# Side-chain swaps in a nanobody against PhoU

The target is the phosphate-specific transport system accessory protein PhoU from a Clostridia bacterium.

Target sequence: MELSRADARRMGGAYHVLSDIERVGDHAQNIAEYAQRCRTGTVVFSQEAIAELQQLTALVDEILDLSFSYYMKEIDLDLAAIEEKEEHIDELVAQFSANHVTRLNDNRCNAESGLIFSEILTDLERVADHAFNIAQAARNHR

Starting nanobody, numbered sequentially along the chain: DVQLVESGGGLVQPGGSLRLSCAASESIDGSFYMAWYRQGPGEQRELVAVIDDGPDSGYADSVKGRFTISRDNAKNMVYLLMSNLRPEDTAVYYCNRFFSQPWGQGTQVTVSS

A model of the two together, with the target as the first chain:
């Protein structure tokens, strides 16, 4: 196998953002563990909470892919556009946290599942933050 | 589940133009980017252009200045206007929500004399 010039640049750029990539991996591992507990029935969420997590996960997947595409110079998108996505994710995390508190106060979610929901929100917010950091590092890689 | 159908491909001479269309079965959440991709013979699928629900767009270097992505939310349509086409642009073109699945059948663009 031989490396192209583009592959060599990707490897060099990855060196500069390794801590962000590692932290994304750590959060993804936490989220995968929680998903397994949902599949085994240990954790139970309302349909509203599931819809919230599905929406947020889709947006976090998007910002990861946008940030990686920006980092790899696959698209010439303004960094400010990626930052807007990160800000939108932060707004949704705040909104879903507030909805979560309402559900707990209304006894629509048990305390154990509620803690897991909050931890998933935190992990997703952190992934989005690291995604933006990766994109930002590519701008500075100039 | 939103269904996306690409159309508008065809055979065109170098230097020619085509407009590709992407019809969505229902309104697409404006929070997400829409994208055009392409896959040439024996190549990996590659990103061509992205657009949000406003005027913000991004392009691959290979098509910048020649291709324009646009979106008509009232019609649930995404377009790719391709100008000054080159033989290297020969590919099956796909529309989708950015990095989403599943992929449609695409529309073939062939640039040849």
């Amino acid at each position: 196998m031989e490396l192209s010039r583009a592959d060599a640049r990707r490897m060099g750029g990855a060196y500069h953002v390794l801590s962000d990539i590692e932290r994304v991996g750590d959060h993804a591992q936490n989220i995968a563990e929680y998903a397994q507990r949902c599949r085994t029935g240990t954790v139970v969420f309302s349909q509203e909470a599931i819809a919230e997590l599905q929406q947020l996960t889709a947006l976090v997947d998007e910002i990861l892919d946008l940030s990686f595409s920006y980092y790899m110079k696959e698209i010439d998108l303004d960094l400010a556009a990626i930052e807007e996505k990160e800000e939108h994710i932060d707004e949704l995390v705040a909104q879903f946290s507030a909805n979560h508190v309402t559900r707990l106060n209304d006894n629509r979610c048990n305390a154990e599942s509620g803690l897991i929901f909050s931890e998933i929100l935190t992990d997703l917010e952190r992934v989005a933050d690291h995604a933006f950091n990766i994109a930002q590092a590519a701008r500075n890689h100039r | 589940d939103v269904q996306l159908v690409e159309s508008g491909g065809g055979l065109v001479q170098p230097g020619g133009s085509l407009r590709l269309s992407c019809a969505a079965s229902e309104s697409i959440d404006g929070s997400f980017y829409m994208a055009w991709y392409r896959q040439g013979p024996g190549e990996q699928r590659e990103l061509v252009a992205v657009i949000d629900d406003g005027p913000d767009s991004g392009y691959a270097d290979s098509v910048k200045g020649r291709f324009t992505i646009s979106r008509d939310n009232a019609k649930n349509m995404v377009y790719l206007l391709m100008s000054n086409l080159r033989p290297e642009d020969t590919a099956v073109y796909y529309c989708n929500r950015f990095f989403s699945q599943p992929w449609g059948q695409g529309t073939q663009v062939t640039v040849s004399s």

All structures and binding outcomes here are predictions from modelled complexes, not measurements.

## Round 1: p.Ser31Asn and p.Tyr33Phe

In the binder's CDR1, Ser31 and Tyr33 make backbone hydrogen bonds to target Lys85 and Glu62, respectively, and Tyr33 lies against target Leu66, Leu77 and Lys85. Would these swaps give a firmer hold?

Yes, the predicted hold is firmer, and this variant becomes the incumbent. The contacts persist, so they leave the gain unexplained. Losing a hydroxyl may suit the nearby leucines, but neither swap is tested alone.

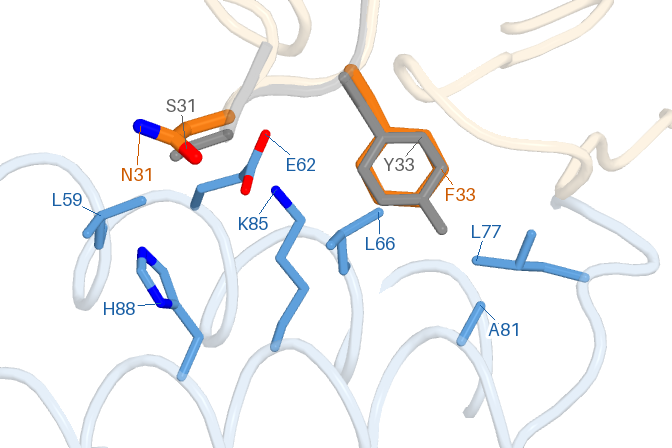
The p.Ser31Asn and p.Tyr33Phe swaps near target Glu62, Leu66, Leu77 and Lys85, with old side chains gray, new ones orange and target residues blue. These views use one predicted model apiece and draw its polar contacts as dashes; some don't hold up in repeat predictions, and the text doesn't count them.

## Round 2: p.Phe32Val and p.Gly58Glu

Binder Phe32 rests on target Ala58, Leu59 and Glu62, while binder Gly58, in CDR2, grazes target Asp76 and Leu77. Does binding go up, down or stay flat?

Predicted binding goes far down, with no reliable pose. Valine may be too short to replace the ring, or glutamate may crowd the target loop and repel its Asp76.

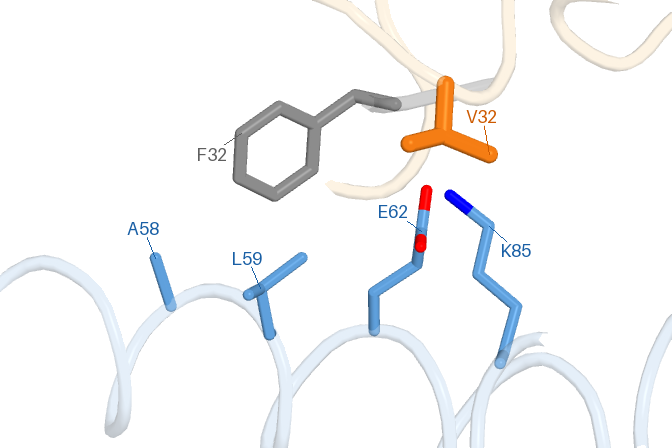
The p.Phe32Val variant laid onto the earlier pose, beside target Ala58, Leu59 and Glu62.

## Round 3: p.Phe32Pro, p.Phe33Leu, p.Gly58Tyr and p.Tyr59Glu

Binder Phe32 and Phe33 cover the target's helices, binder Gly58 skims its loop, and binder Tyr59 hydrogen-bonds to target Asp76, backbone to backbone. What happens if all four change?

Predicted binding decreases sharply, and the model finds no convincing arrangement. Lost CDR1 rings, a backbone constrained by proline, or new bulk and charge in CDR2 could each be responsible.

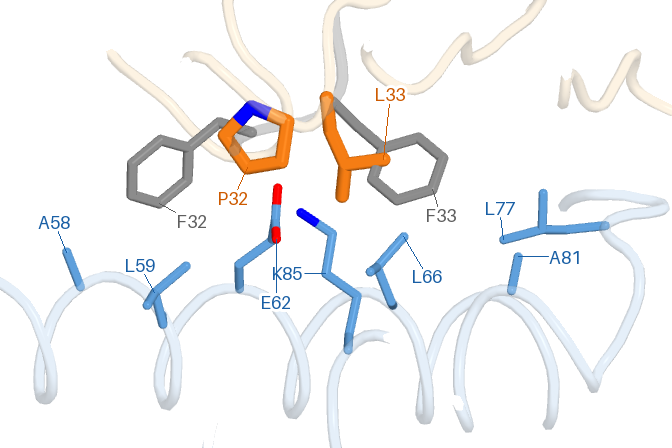
The p.Phe32Pro and p.Phe33Leu swaps overlaid on the earlier pose, near target Leu59, Glu62, Leu66 and Leu77.

## Round 4: p.Phe32Leu and p.Phe99Trp

Binder Phe32 contacts target Ala58, Leu59 and Glu62, and binder Phe99, in CDR3, leans on target Asp65. Should this pair of swaps be avoided?

Yes, predicted binding drops steeply and the pose becomes uncertain. Leucine is hydrophobic but lacks a flat ring, and tryptophan may be too bulky. Either could cause the loss.

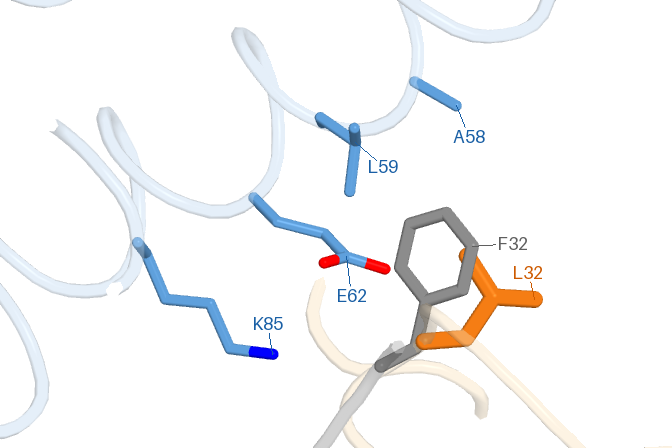
The p.Phe32Leu swap beside target Ala58, Leu59 and Glu62.

## Round 5: p.Gly30Val

Binder Gly30, in CDR1, has no lasting contact with the target. Would valine here make the nanobody hold more firmly?

Yes, the model predicts a firmer hold, making this the incumbent. Val30 has no lasting contact either, so the interface offers no explanation. It may restrict the loop's flexibility in a helpful way.

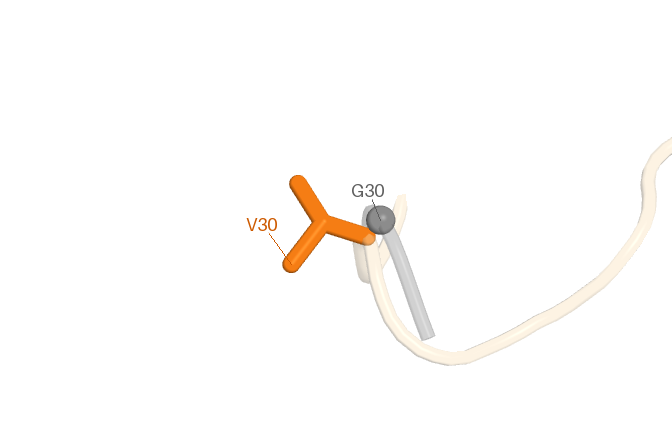
The p.Gly30Val swap, with no target residue close enough to draw.

## Round 6: p.Gly58Ala

Binder Gly58 brushes target Ile75, Asp76 and Leu77. With a methyl group added, is binding up, down or flat?

Far down in the prediction, with no dependable pose. Since even alanine is costly, this position probably lacks room for a side chain or needs a backbone shape that favors glycine. That could also account for rounds 2 and 3.

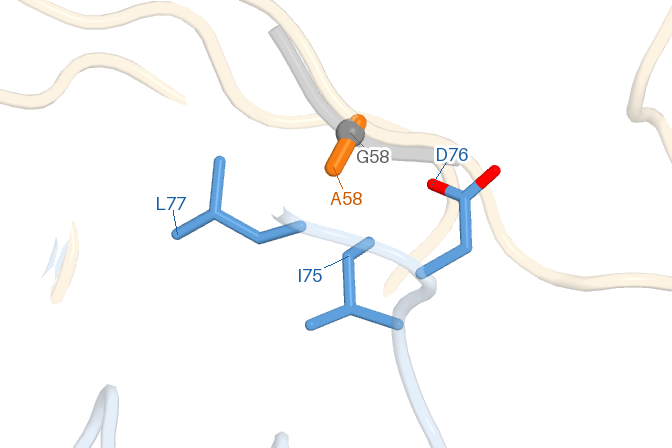
The p.Gly58Ala variant laid onto the earlier pose, beside target Ile75, Asp76 and Leu77.

## Round 7: p.Phe32Asn

The ring of binder Phe32 covers target Ala58, Leu59 and Glu62. What happens to binding with asparagine in its place?

Predicted binding decreases greatly, and no trustworthy pose emerges. This single swap shows that position 32 matters in the model. A small polar amide probably cannot cover this largely nonpolar patch as the ring does.

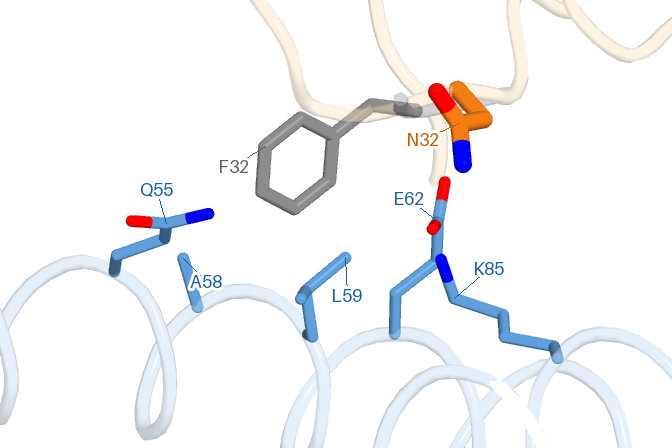
The p.Phe32Asn swap near target Ala58, Leu59 and Glu62.

## Round 8: p.Phe33His and p.Asp56Ala

Binder Phe33 nestles among target Glu62, Leu66, Leu77 and Lys85. Binder Asp56, in CDR2, touches target Ala81 and lies near the like charge of target Glu84. Are these swaps best avoided?

Yes, predicted binding falls a long way and the complex has no clear pose. Removing a repulsion should help in principle, so the smaller, more polar histidine among the leucines is the likelier cause, though it is not isolated.

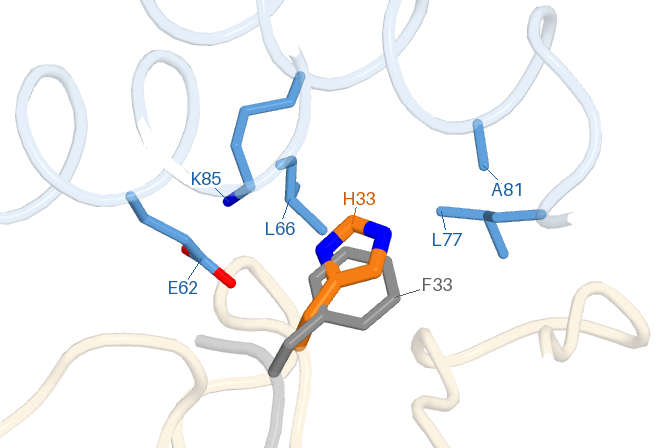
The p.Phe33His swap among target Glu62, Leu66, Leu77 and Lys85.

## Round 9: p.Phe98Ile and p.Phe99Ala

In the binder's CDR3, Phe98 lies on target Asp65 and Leu66, and Phe99 on target Asp65. Would the hold be firmer without these rings?

Yes, it is predicted to be firmer, and the variant becomes the incumbent. Ile98 keeps its predecessor's contacts and adds target Glu62, Ala99 meets target Asp61, and binder Val50 gains target Leu77. Together, the smaller side chains may let the nanobody settle closer.

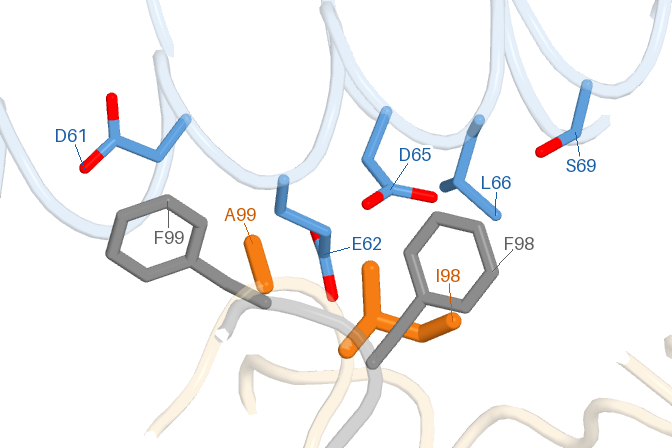
The p.Phe98Ile and p.Phe99Ala swaps near target Asp61, Glu62, Asp65 and Leu66.

## Round 10: p.Phe32Ser and p.Asp56Arg

Binder Phe32 sits on target Ala58, Leu59 and Glu62, while binder Asp56 touches target Ala81 near acidic Glu84. Does binding move up, down or neither?

Down, according to the prediction. Arg56 keeps the Ala81 contact and forms a salt bridge with target Glu84, and binder Asn31 gains a hydrogen bond to target His88. However, Ser32 only grazes target Glu62 and Lys85. The lost ring probably outweighs the new polar contacts.

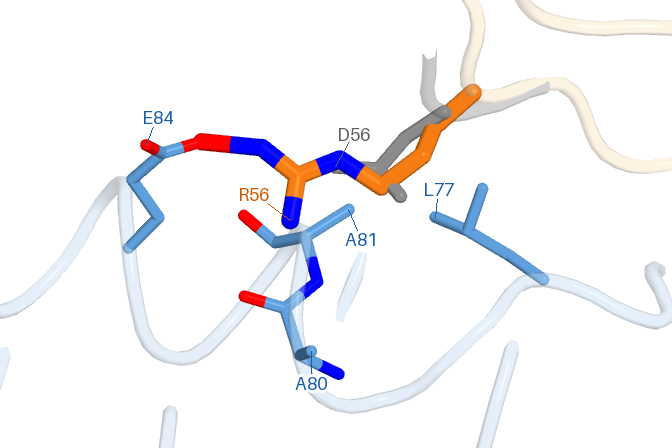
The p.Asp56Arg swap near target Ala81 and Glu84.

## Round 11: p.Val50Glu

Binder Val50, in CDR2, presses against target Ile75 and Leu77. What does introducing glutamate do to binding?

Predicted binding decreases drastically, leaving no credible pose. The likely cost is burying a charge against hydrophobic side chains, where it loses water and finds no partner.

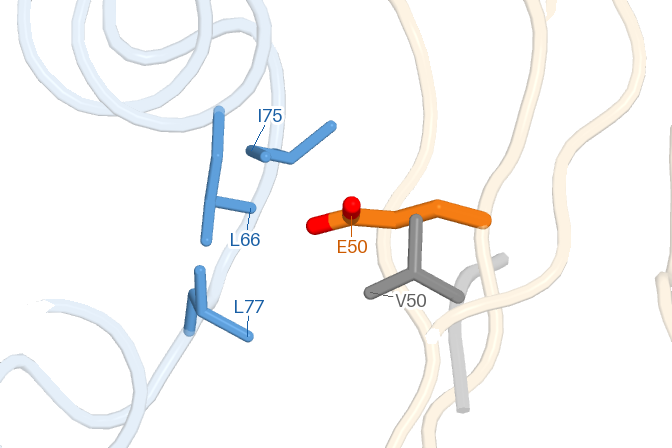
The p.Val50Glu swap beside target Leu66, Ile75 and Leu77.

## Round 12: p.Gly54Asp, p.Asp56Asn, p.Ser57Ala and p.Ile98Val

On the binder, Gly54 has no stable contact, Asp56 touches target Ala81 near Glu84, Ser57 skims target Leu77, and Ile98 meets target Glu62, Asp65 and Leu66. Should this combination be avoided?

No, it boosts predicted binding and becomes the incumbent. Asn56, Ala57 and Val98 keep the same packing partners. Asn56 removes a negative charge near target Glu84, but Asp54 adds one, so the contacts give no clear reason and no single swap earns the credit.

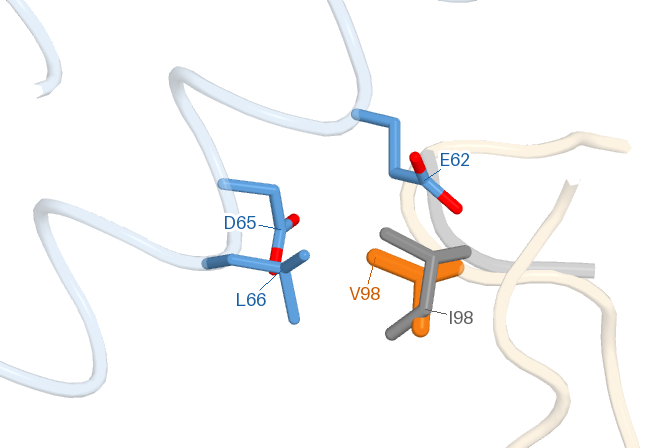
The p.Ile98Val swap beside target Glu62, Asp65 and Leu66.

## Round 13: p.Asn56Lys and p.Gly58Ser

Binder Asn56 rests on target Ala81, and binder Gly58 lightly touches target Ile75, Asp76 and Leu77. Would these swaps tighten the hold?

No, the predicted hold is far weaker, without a reliable pose. Lysine might suit nearby target Glu84, but losing the glycine probably dominates, as round 6 suggests.

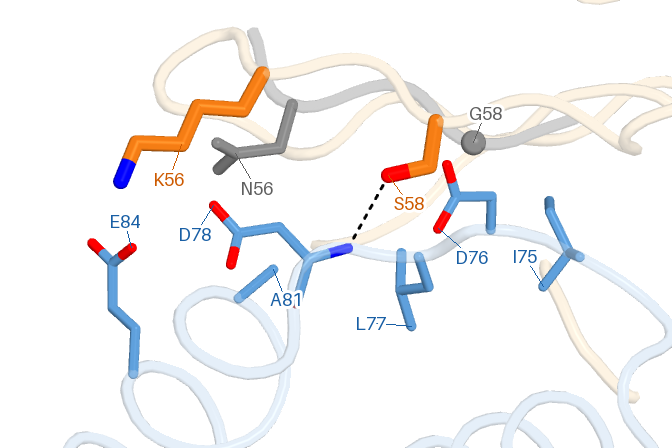
The p.Asn56Lys and p.Gly58Ser swaps near target Ile75, Asp76, Leu77, Ala81 and Glu84.

## Round 14: p.Asn31Gln and p.Phe33Lys

Binder Asn31 touches target His88 and makes a backbone hydrogen bond to target Lys85. Binder Phe33 lies among target Glu62, Leu66, Leu77 and Lys85. Is binding up, down or flat?

Predicted binding is far down, and the model cannot place the binder with confidence. Lysine puts a charge near the target's leucines and Lys85, a plausible cause, although the longer Gln31 may contribute.

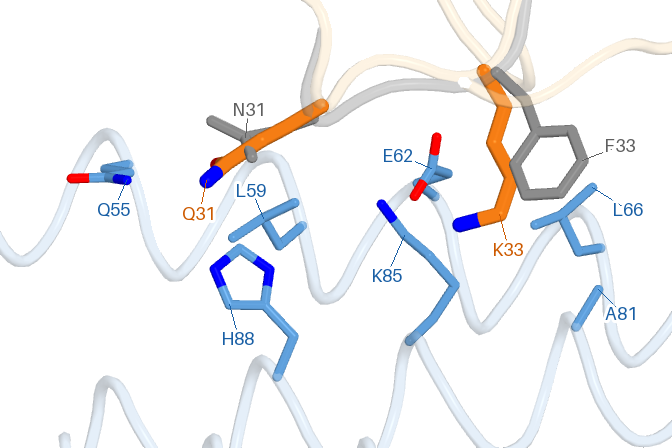
The p.Asn31Gln and p.Phe33Lys swaps overlaid on the earlier pose, near target Glu62, Leu66, Lys85 and His88.

## Round 15: p.Phe33Glu, p.Asp54Trp, p.Asn56Phe and p.Val98Ile

On the binder, Phe33 and Val98 both contact target Glu62 and Leu66, Asp54 lies near target Glu84, and Asn56 touches target Ala81. What happens when all four are swapped?

Predicted binding decreases heavily, with no convincing pose. Ile98 appears in an earlier incumbent, so it is an unlikely cause. A charged Glu33 among the target's leucines is more suspect, though the bulky CDR2 rings may also interfere.

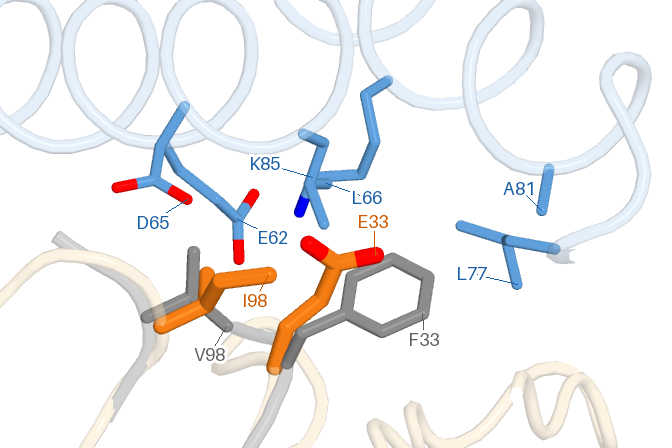
The p.Phe33Glu and p.Val98Ile swaps laid onto the earlier pose, near target Glu62, Asp65, Leu66 and Leu77.

## What does this target want from a binder?

The best design is the round 12 incumbent, which carries forward the swaps of rounds 1, 5 and 9. It is predicted to bind far better than the start, with a confidently modelled interface.

Final sequence: DVQLVESGGGLVQPGGSLRLSCAASESIDVNFFMAWYRQGPGEQRELVAVIDDDPNAGYADSVKGRFTISRDNAKNMVYLLMSNLRPEDTAVYYCNRVASQPWGQGTQVTVSS

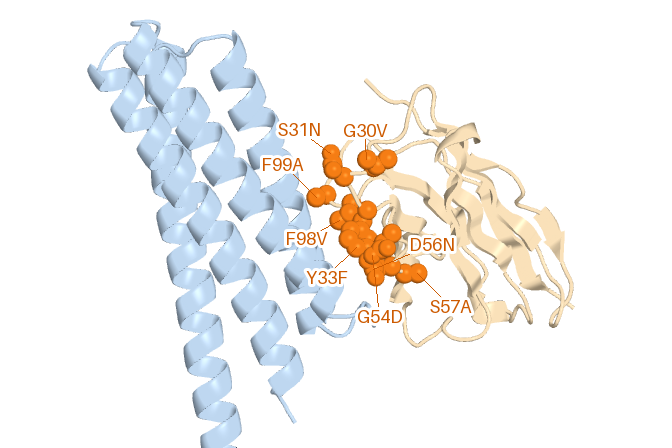
The final complex, with the target pale blue, the binder pale orange and side chains that differ from the start shown as orange spheres.

The predictions favor two aromatic rings in CDR1: binder Phe32 on target Ala58, Leu59 and Glu62, and binder Phe33 against target Leu66 and Leu77. Every replacement of either phenylalanine fares worse, though only p.Phe32Asn is tested alone.

At the target's Ile75–Leu77 loop, they favor hydrophobic binder Val50 and the absence of a side chain at binder Gly58. Binder Leu47 also touches this loop, while binder Tyr59 and Lys64 hold target Asp76 through a backbone hydrogen bond and a salt bridge.

In CDR3, the models prefer compact nonpolar residues, such as binder Val98 and Ala99, along the target helix from Asp61 to Leu66. Binder Val30 helps without a steady contact, and the ideal charge near target Glu84 remains unsettled. On these predictions, the changes to avoid are losing either CDR1 ring, replacing binder Gly58, and placing charge against the target's hydrophobic patch.